# Substitutions in a nanobody designed against ribosomal protein bL17

The target is large ribosomal subunit protein bL17 from Mycoplasma pneumoniae.

Target sequence: MSYINKPGKTSAWRVMTVRQQVSAVLAYGKIETTLKKAKNTQKRLDKLITLAKVDNFNNRRQVKKWLLNTNLFDVDQLMDHLFSKVAPKYEKTPGGYSRVLKLGPRRGDATEMAILQLTDAKYK

Starting nanobody, numbered sequentially along the chain: QLQLVESGGGLVQAGGSLRLSCTASGSTDVSGWFRQGPGKEREFVAYILIFFGLEYYADSVKGRFTISRDNAKNTLYLQMNSLKSEDTAVYYCAAIRFFYWSSKVWGKGTRVTVSS

Predicted structure:
């Protein structure tokens, strides 16, 4: 299989993981994942919320590239949820719409686990 | 080790009401209700997004059912009013985590029978 640009499988899977996790956080408000994935997903999540503060065609196109279906919302529903419900909560917050809470190592391989969650920022 | 316990089901006449409860062991967020009627696939009933203060309902139950959650008790509720025979089903609560979403963990459910 060939693409115009042939990224490695690891790179493509990391992007897919970020898309899955960003979509889940936007839909459900939080996820439980590894600390490393939480921090990577947080970077993209914050960018998407910043874009969604201004509801226009270009910003919707840029945001939609990152979203996937979830069990609660398909992509179109998740788009509407982001622009009408999620982003307005942070209108007065210039950045930092989420936090990573460490949970410590999981059983078995001791991988550091974390919660990535949206903050409850009513103002500030 | 997730365990979900639904309760509050029973036999009720059409037009009546029931309140279902769901508790979960561990640190699991329970946020939704599903049901499975005789000979039917499991279907969505209601979901609550506590962080956003939003509630979602299947069209068939809008205006009649109300989902709520008591965070202090880690308990999810479904108030079912104006029950119809079509609401006869086993009702299940659902815990939704990113890690567990695709494999969904179901309890035994609680049976609601609506007689005409």
């Amino acid at each position: 299989m060939s693409y115009i640009n042939k990224p490695g499988k690891t790179s493509a899977w990391r992007v897919m993981t970020v898309r899955q996790q960003v979509s889940a956080v936007l839909a459900y408000g939080k996820i439980e994942t590894t600390l490393k994935k939480a921090k990577n997903t947080q970077k993209r999540l914050d960018k998407l919320i910043t874009l969604a503060k201004v509801d226009n065609f270009n910003n919707r196109r840029q945001v939609k590239k990152w979203l996937l279906n979830t069990n609660l919302f398909d992509v179109d529903q998740l788009m509407d949820h982001l622009f009408s419900k999620v982003a307005p909560k942070y209108e007065k917050t210039p950045g930092g719409y989420s936090r990573v809470l460490k949970l410590g190592p999981r059983r078995g391989d001791a991988t550091e686990m974390a919660i990535l969650q949206l903050t409850d920022a009513k103002y500030k | 080790q997730l365990q979900l316990v639904e309760s509050g089901g029973g036999l009720v006449q059409a037009g009546g009401s029931l309140r279902l409860s769901c508790t979960a062991s561990g640190s699991t967020d329970v946020s939704g209700w599903f049901r499975q009627g005789p000979g039917k696939e499991r279907e969505f009933v209601a979901y609550i997004l506590i962080f956003f203060g939003l509630e979602y309902y299947a069209d068939s139950v809008k205006g009649r059912f109300t989902i709520s959650r008591d965070n202090a008790k880690n308990t999810l509720y479904l108030q079912m009013n104006s029950l119809k025979s079509e609401d006869t089903a086993v009702y299940y609560c659902a815990a939704i985590r990113f890690f567990y979403w695709s494999s969904k963990v179901w309890g035994k459910g609680t049976r609601v029978t609506v007689s005409s």

Every structure and outcome described here is a computed prediction, and none comes from an experiment.

## Tyr47 to Phe, Phe51 to Tyr and Trp101 to Leu

Changing binder Tyr47 to Phe, Phe51 to Tyr and Trp101 to Leu leaves the ranking about level. Neither this mutant nor the starting design docks reliably, so their contacts cannot be compared. The starting design remains the current lead.

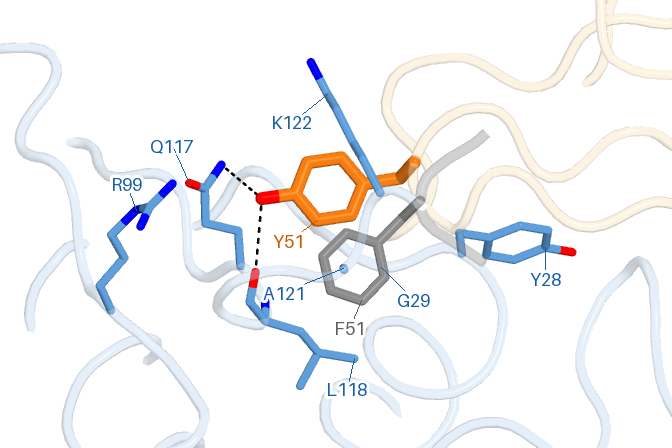
Phe51 to Tyr is shown with the old side chain gray, the new one orange, and target residues including Tyr28, Gly29 and Gln117 blue. The close-ups each come from a single predicted structure, whose polar contacts are dashed; some don't hold up in repeat predictions, and the text doesn't count them.

## Leu54 to Ile

The binder substitution Leu54 to Ile ranks worse. It moves a side-chain branch closer to the backbone in CDR2, the second binding loop, but no dependable contacts explain the loss.

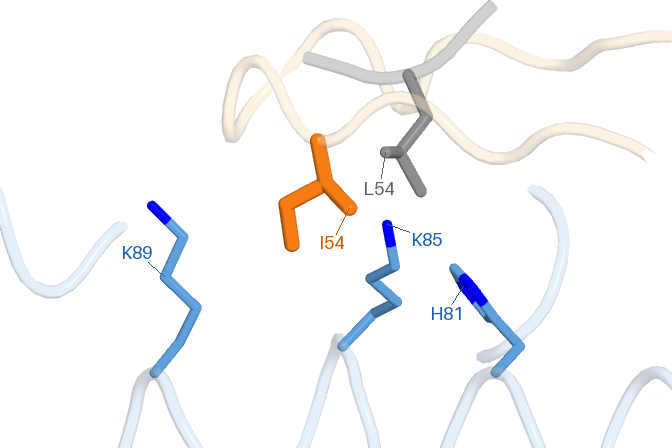
Leu54 to Ile appears with target His81, Lys85 and Lys89.

## Leu49 to Thr, Leu54 to Asp and Ile96 to Arg

Together, binder Leu49 to Thr, Leu54 to Asp and Ile96 to Arg are predicted to weaken binding. Three hydrophobic side chains become polar or charged, which may remove useful packing surface, although the binder's placement is unresolved.

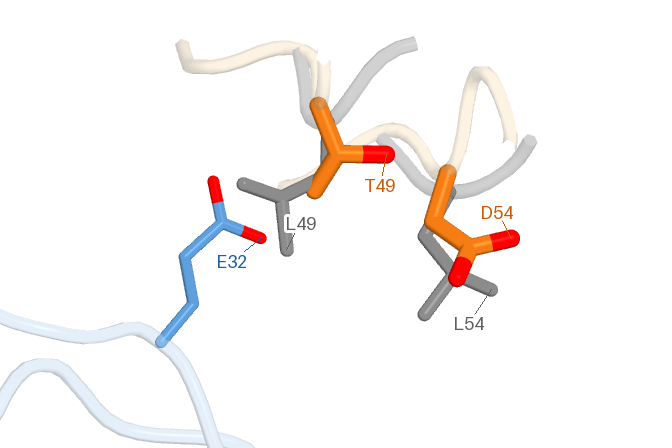
Leu49 to Thr and Leu54 to Asp appear with target Glu32, the old binder overlaid on the new pose.

## Trp101 to Val

Binder Trp101 to Val makes little difference to predicted binding. The valine, in the third binding loop (CDR3), finds no consistent partner on the target, and losing the large ring has no apparent cost.

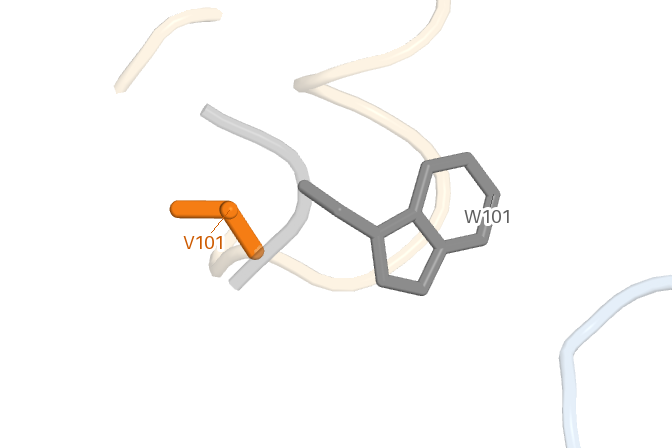
Trp101 to Val is shown with the old binder overlaid on the new pose and no target residue near enough to draw.

## Leu49 to Met, Phe51 to His and Phe99 to Lys

The mutant combining Leu49 to Met, Phe51 to His and Phe99 to Lys ranks alongside the current lead. Both CDR2 and CDR3 become more polar, yet the binder's orientation stays uncertain.

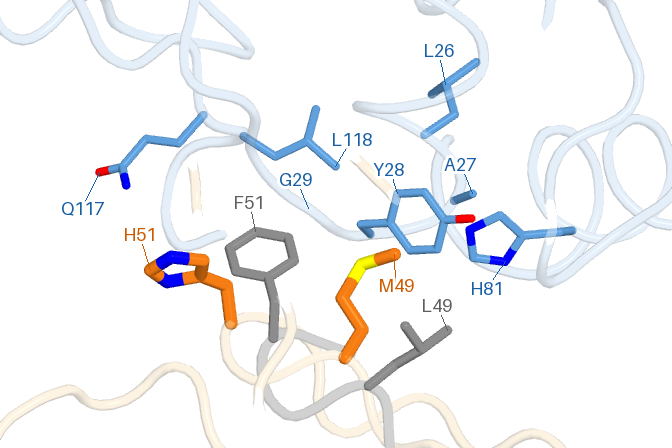
Leu49 to Met and Phe51 to His appear with target residues including Tyr28, Gly29 and Gln117.

## Ile96 to Leu

Predicted binding is essentially unchanged by binder Ile96 to Leu. The exchange preserves size and hydrophobicity near the start of CDR3 and yields no well-defined interface.

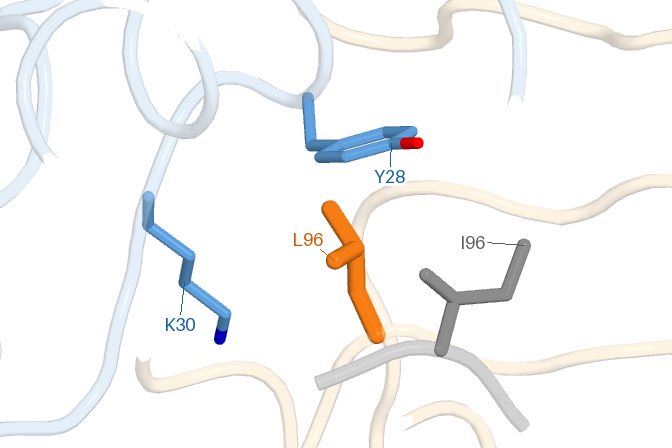
Ile96 to Leu appears with target Tyr28 and Lys30.

## Ile96 to Tyr, Phe98 to Glu and Trp101 to His

With Ile96 to Tyr, Phe98 to Glu and Trp101 to His, the binder ranks about the same. Redistributing the rings of CDR3 and adding a negative charge leaves the docking unsettled.

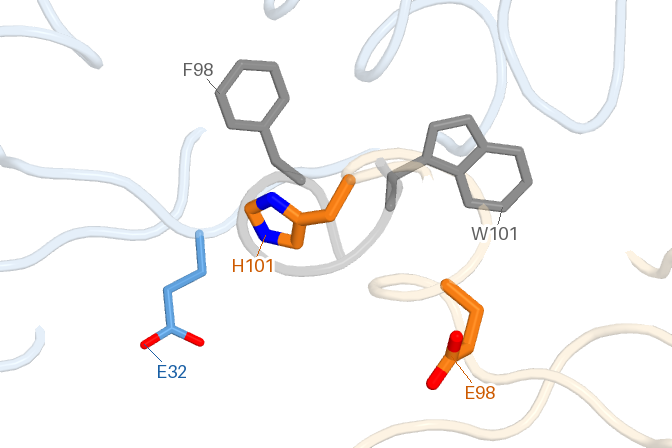
Phe98 to Glu and Trp101 to His appear with target Glu32, the old binder overlaid on the new pose.

## Phe98 to Val

Binder Phe98 to Val has no appreciable effect on the ranking. A small branched side chain replaces a CDR3 ring, but the complex is too uncertain to assign contacts to either.

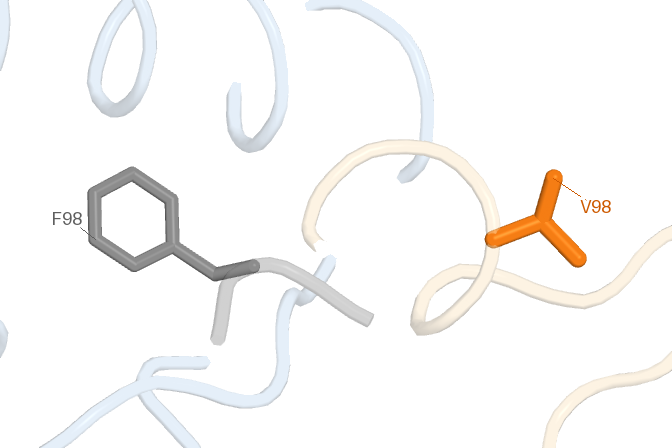
Phe98 to Val is shown with the old binder overlaid on the new pose and no target residue within drawing range.

## Tyr47 to Val, Leu54 to Glu and Lys104 to Asn

Changing binder Tyr47 to Val, Leu54 to Glu and Lys104 to Asn is predicted to diminish binding. No reliable contacts account for this. Every mutant so far that replaces Leu54 ranks worse, suggesting a sensitive position, though only isoleucine is tested alone.

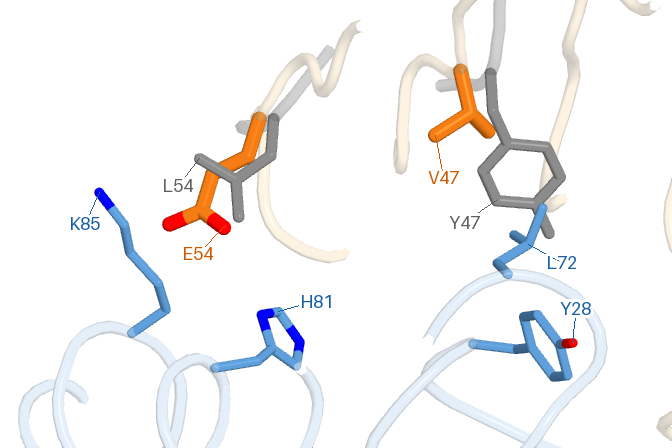
Leu54 to Glu and Tyr47 to Val appear with target Tyr28, Leu72, His81 and Lys85.

## Phe51 to Tyr, Phe98 to Val and Trp101 to Gly

The binder substitutions Phe51 to Tyr, Phe98 to Val and Trp101 to Gly are jointly neutral in the ranking. An extra hydroxyl in CDR2 and less bulk in CDR3 do not settle the docking, and the starting design is still the current lead.

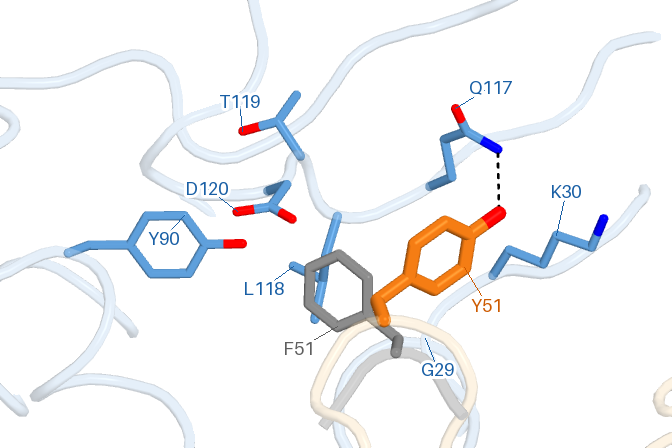
Phe51 to Tyr appears with target residues including Gly29, Lys30 and Gln117.

## Ser31 to Met

Binder Ser31 to Met ranks slightly better. The longer, nonpolar side chain in the first binding loop makes no persistent contact with the target, so any benefit may be indirect, perhaps through packing within the nanobody. This mutant becomes the current lead.

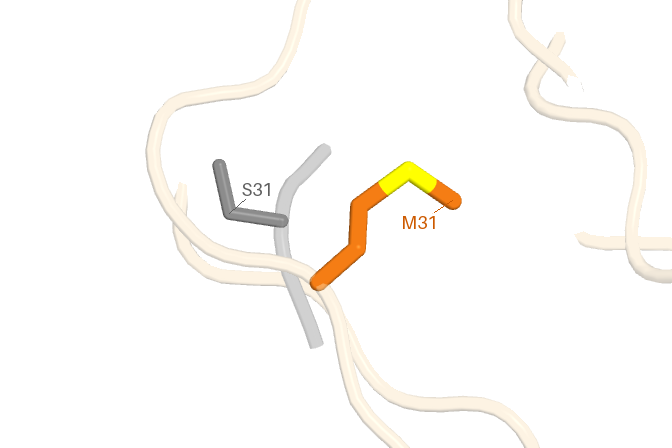
Ser31 to Met is shown with no target residue close enough to draw.

## Phe52 to Leu, Phe99 to Gly and Tyr100 to Arg

Binder Phe52 to Leu, Phe99 to Gly and Tyr100 to Arg are together predicted to boost binding slightly. Beforehand, Phe52 lies against target Leu26, Tyr28, Gly29, His81, Val86 and Leu118, whereas leucine keeps only Tyr28 and Gly29. The contacts of Phe99 with target Glu32 and of Tyr100 with target Gln21 disappear without stable replacements.

In exchange, binder Phe51 reaches target Lys30 and Gln117, and binder Tyr56 meets target His81. Removing bulky rings may let other residues settle more closely, although no single substitution can be credited. All three carry forward.

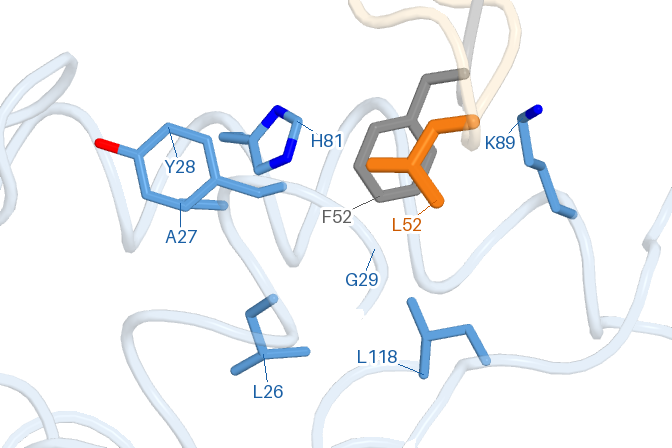
Phe52 to Leu appears with target residues including Tyr28, Gly29, His81 and Leu118.

## Phe51 to Thr, Leu52 to Thr and Glu55 to Asp

The mutant carrying Phe51 to Thr, Leu52 to Thr and Glu55 to Asp ranks far worse. In the current lead, Phe51 rests against target Gly29, Lys30 and Gln117, Leu52 covers target Tyr28 and Gly29, and Glu55 only grazes target Lys85. The mutant no longer docks convincingly. Small, polar threonines probably cover this patch poorly, though the shortened acidic side chain may also contribute. The substitutions are discarded.

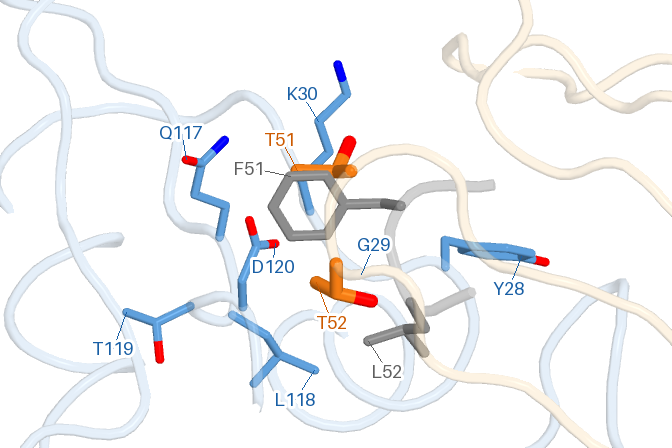
Leu52 to Thr and Phe51 to Thr appear with target residues including Tyr28, Gly29, Lys30 and Gln117.

## Leu49 to Asn, Leu54 to Ile and Ile96 to Val

Combining binder Leu49 to Asn, Leu54 to Ile and Ile96 to Val is predicted to strengthen binding. Position 49 trades packing against target Leu72 for a hydrogen bond to the backbone of target Tyr28, which a leucine side chain cannot form. Where Leu54 touches only target Lys85, isoleucine also reaches helical residues His81, Val86 and Lys89. Ile96 merely brushes target Leu72, while the smaller valine nestles against both it and Tyr28.

The binder also shifts. Its framework residues Phe34 and Phe44 meet target Leu72 and Phe73, respectively, and its Tyr47 hydrogen-bonds to the backbone of target Ala27. Binder Val30 leaves target Leu72, binder Leu52 leaves target Tyr28, and binder Tyr56 loses a hydrogen bond to target His81.

Because Leu54 to Ile alone ranks worse in the starting design, it may either depend on this new setting or be offset by its companions. All three enter the current lead.

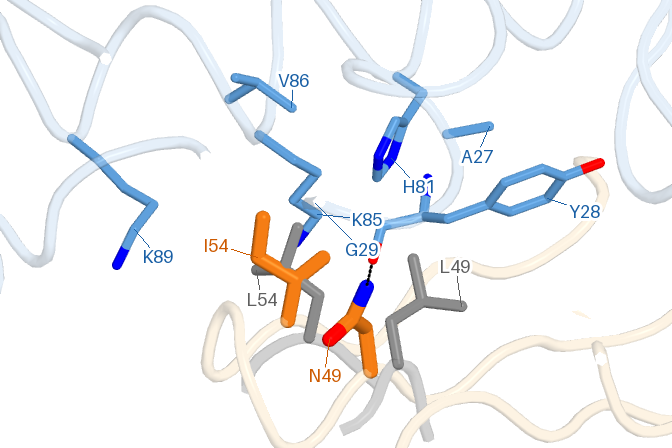
Leu54 to Ile and Leu49 to Asn appear with target residues including Tyr28, His81, Lys85, Val86 and Lys89.

## Lys104 to Gln

The ranking holds roughly steady with binder Lys104 to Gln. Both residues lie against target Asn71 and hydrogen-bond to its backbone, suggesting that the positive charge at this end of CDR3 is dispensable. Elsewhere, binder Tyr47 gains a hydrogen bond to target His81, binder Phe98 exchanges target Ile115 for Tyr28, and binder Arg100 approaches the similarly charged target Lys37. Lys104 is retained.

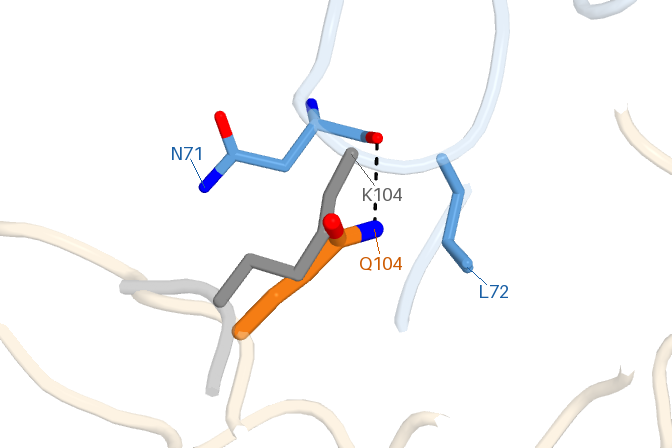
Lys104 to Gln appears with target Asn71 and Leu72.

## Phe98 to Val in the altered background

Binder Phe98 to Val ranks far better than the current lead. Phenylalanine contacts target Lys30, Ile31 and Ile115, whereas valine sits against Tyr28 and Lys30. The neighbouring binder Gly99 now forms a backbone-to-backbone hydrogen bond with target Glu32, so the smaller side chain plausibly lets CDR3 approach this strand.

Binder Glu55 gains a backbone hydrogen bond to target Lys85, while binder Ile54 releases target His81. Binder Tyr47 hydrogen-bonds to that histidine, but the same bond accompanies the neutral Lys104 to Gln and is unlikely to explain the gain alone. Since Phe98 to Val is neutral in the starting design, its benefit appears to depend on the intervening substitutions. It is kept.

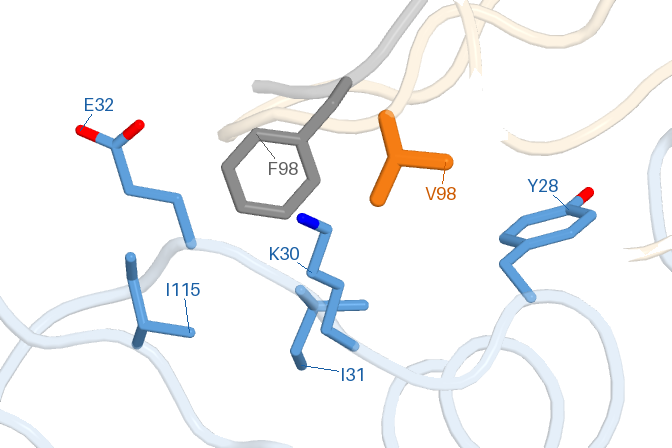
Phe98 to Val appears with target Tyr28, Lys30, Ile31, Glu32 and Ile115.

## The resulting design and the target's preferences

The best design combines Ser31 to Met, Leu49 to Asn, Phe52 to Leu, Leu54 to Ile, Ile96 to Val, Phe98 to Val, Phe99 to Gly and Tyr100 to Arg. It ranks far better than the start, with moderate confidence in its predicted interface.

Final sequence: QLQLVESGGGLVQAGGSLRLSCTASGSTDVMGWFRQGPGKEREFVAYINIFLGIEYYADSVKGRFTISRDNAKNTLYLQMNSLKSEDTAVYYCAAVRVGRWSSKVWGKGTRVTVSS

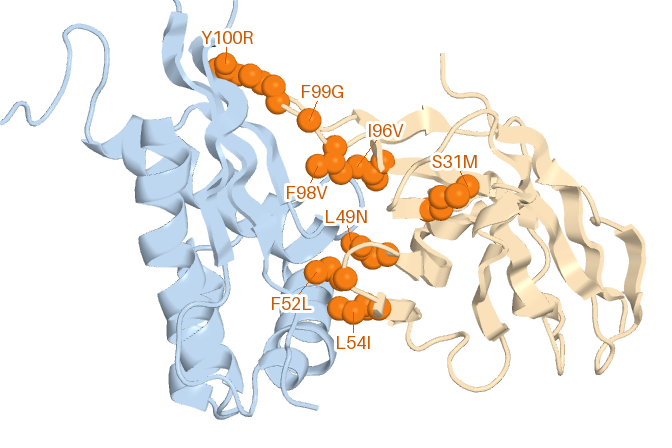
The final complex shows the target in pale blue and the binder in pale orange, with side chains that differ from the start as orange spheres.

The predictions favor compact side chains around target Tyr28 and the adjoining strand. Binder Val96 and Val98 provide packing there, while Asn49 and Gly99 hydrogen-bond to the target backbone. Of these, only Val98 has an isolated benefit.

In CDR2 they favor hydrophobic coverage, with binder Phe51 on target Gly29, Lys30 and Gln117, Leu52 on target Gly29 and Leu118, and Ile54 on target Lys85, Val86 and Lys89. The binder aromatics Phe34, Phe44, Tyr47 and Tyr56 collectively cover target Leu72, Phe73 and the following helix. Polar residues complete the interface, as binder Asp29 forms a salt bridge with target Lys30, and binder Ser102 and Lys104 hydrogen-bond to target Asn71.

The predictions disfavor small polar residues at binder positions 51 and 52 together, and acidic residues at 54, although both lessons come from combined substitutions. Binder Asp59 near target Asp80 and binder Arg100 near target Arg106 remain possible sources of repulsion. Overall, the modelled target prefers a hydrophobic CDR2 and an aromatic framework face, paired with a CDR3 slim enough to bring its backbone against the target's.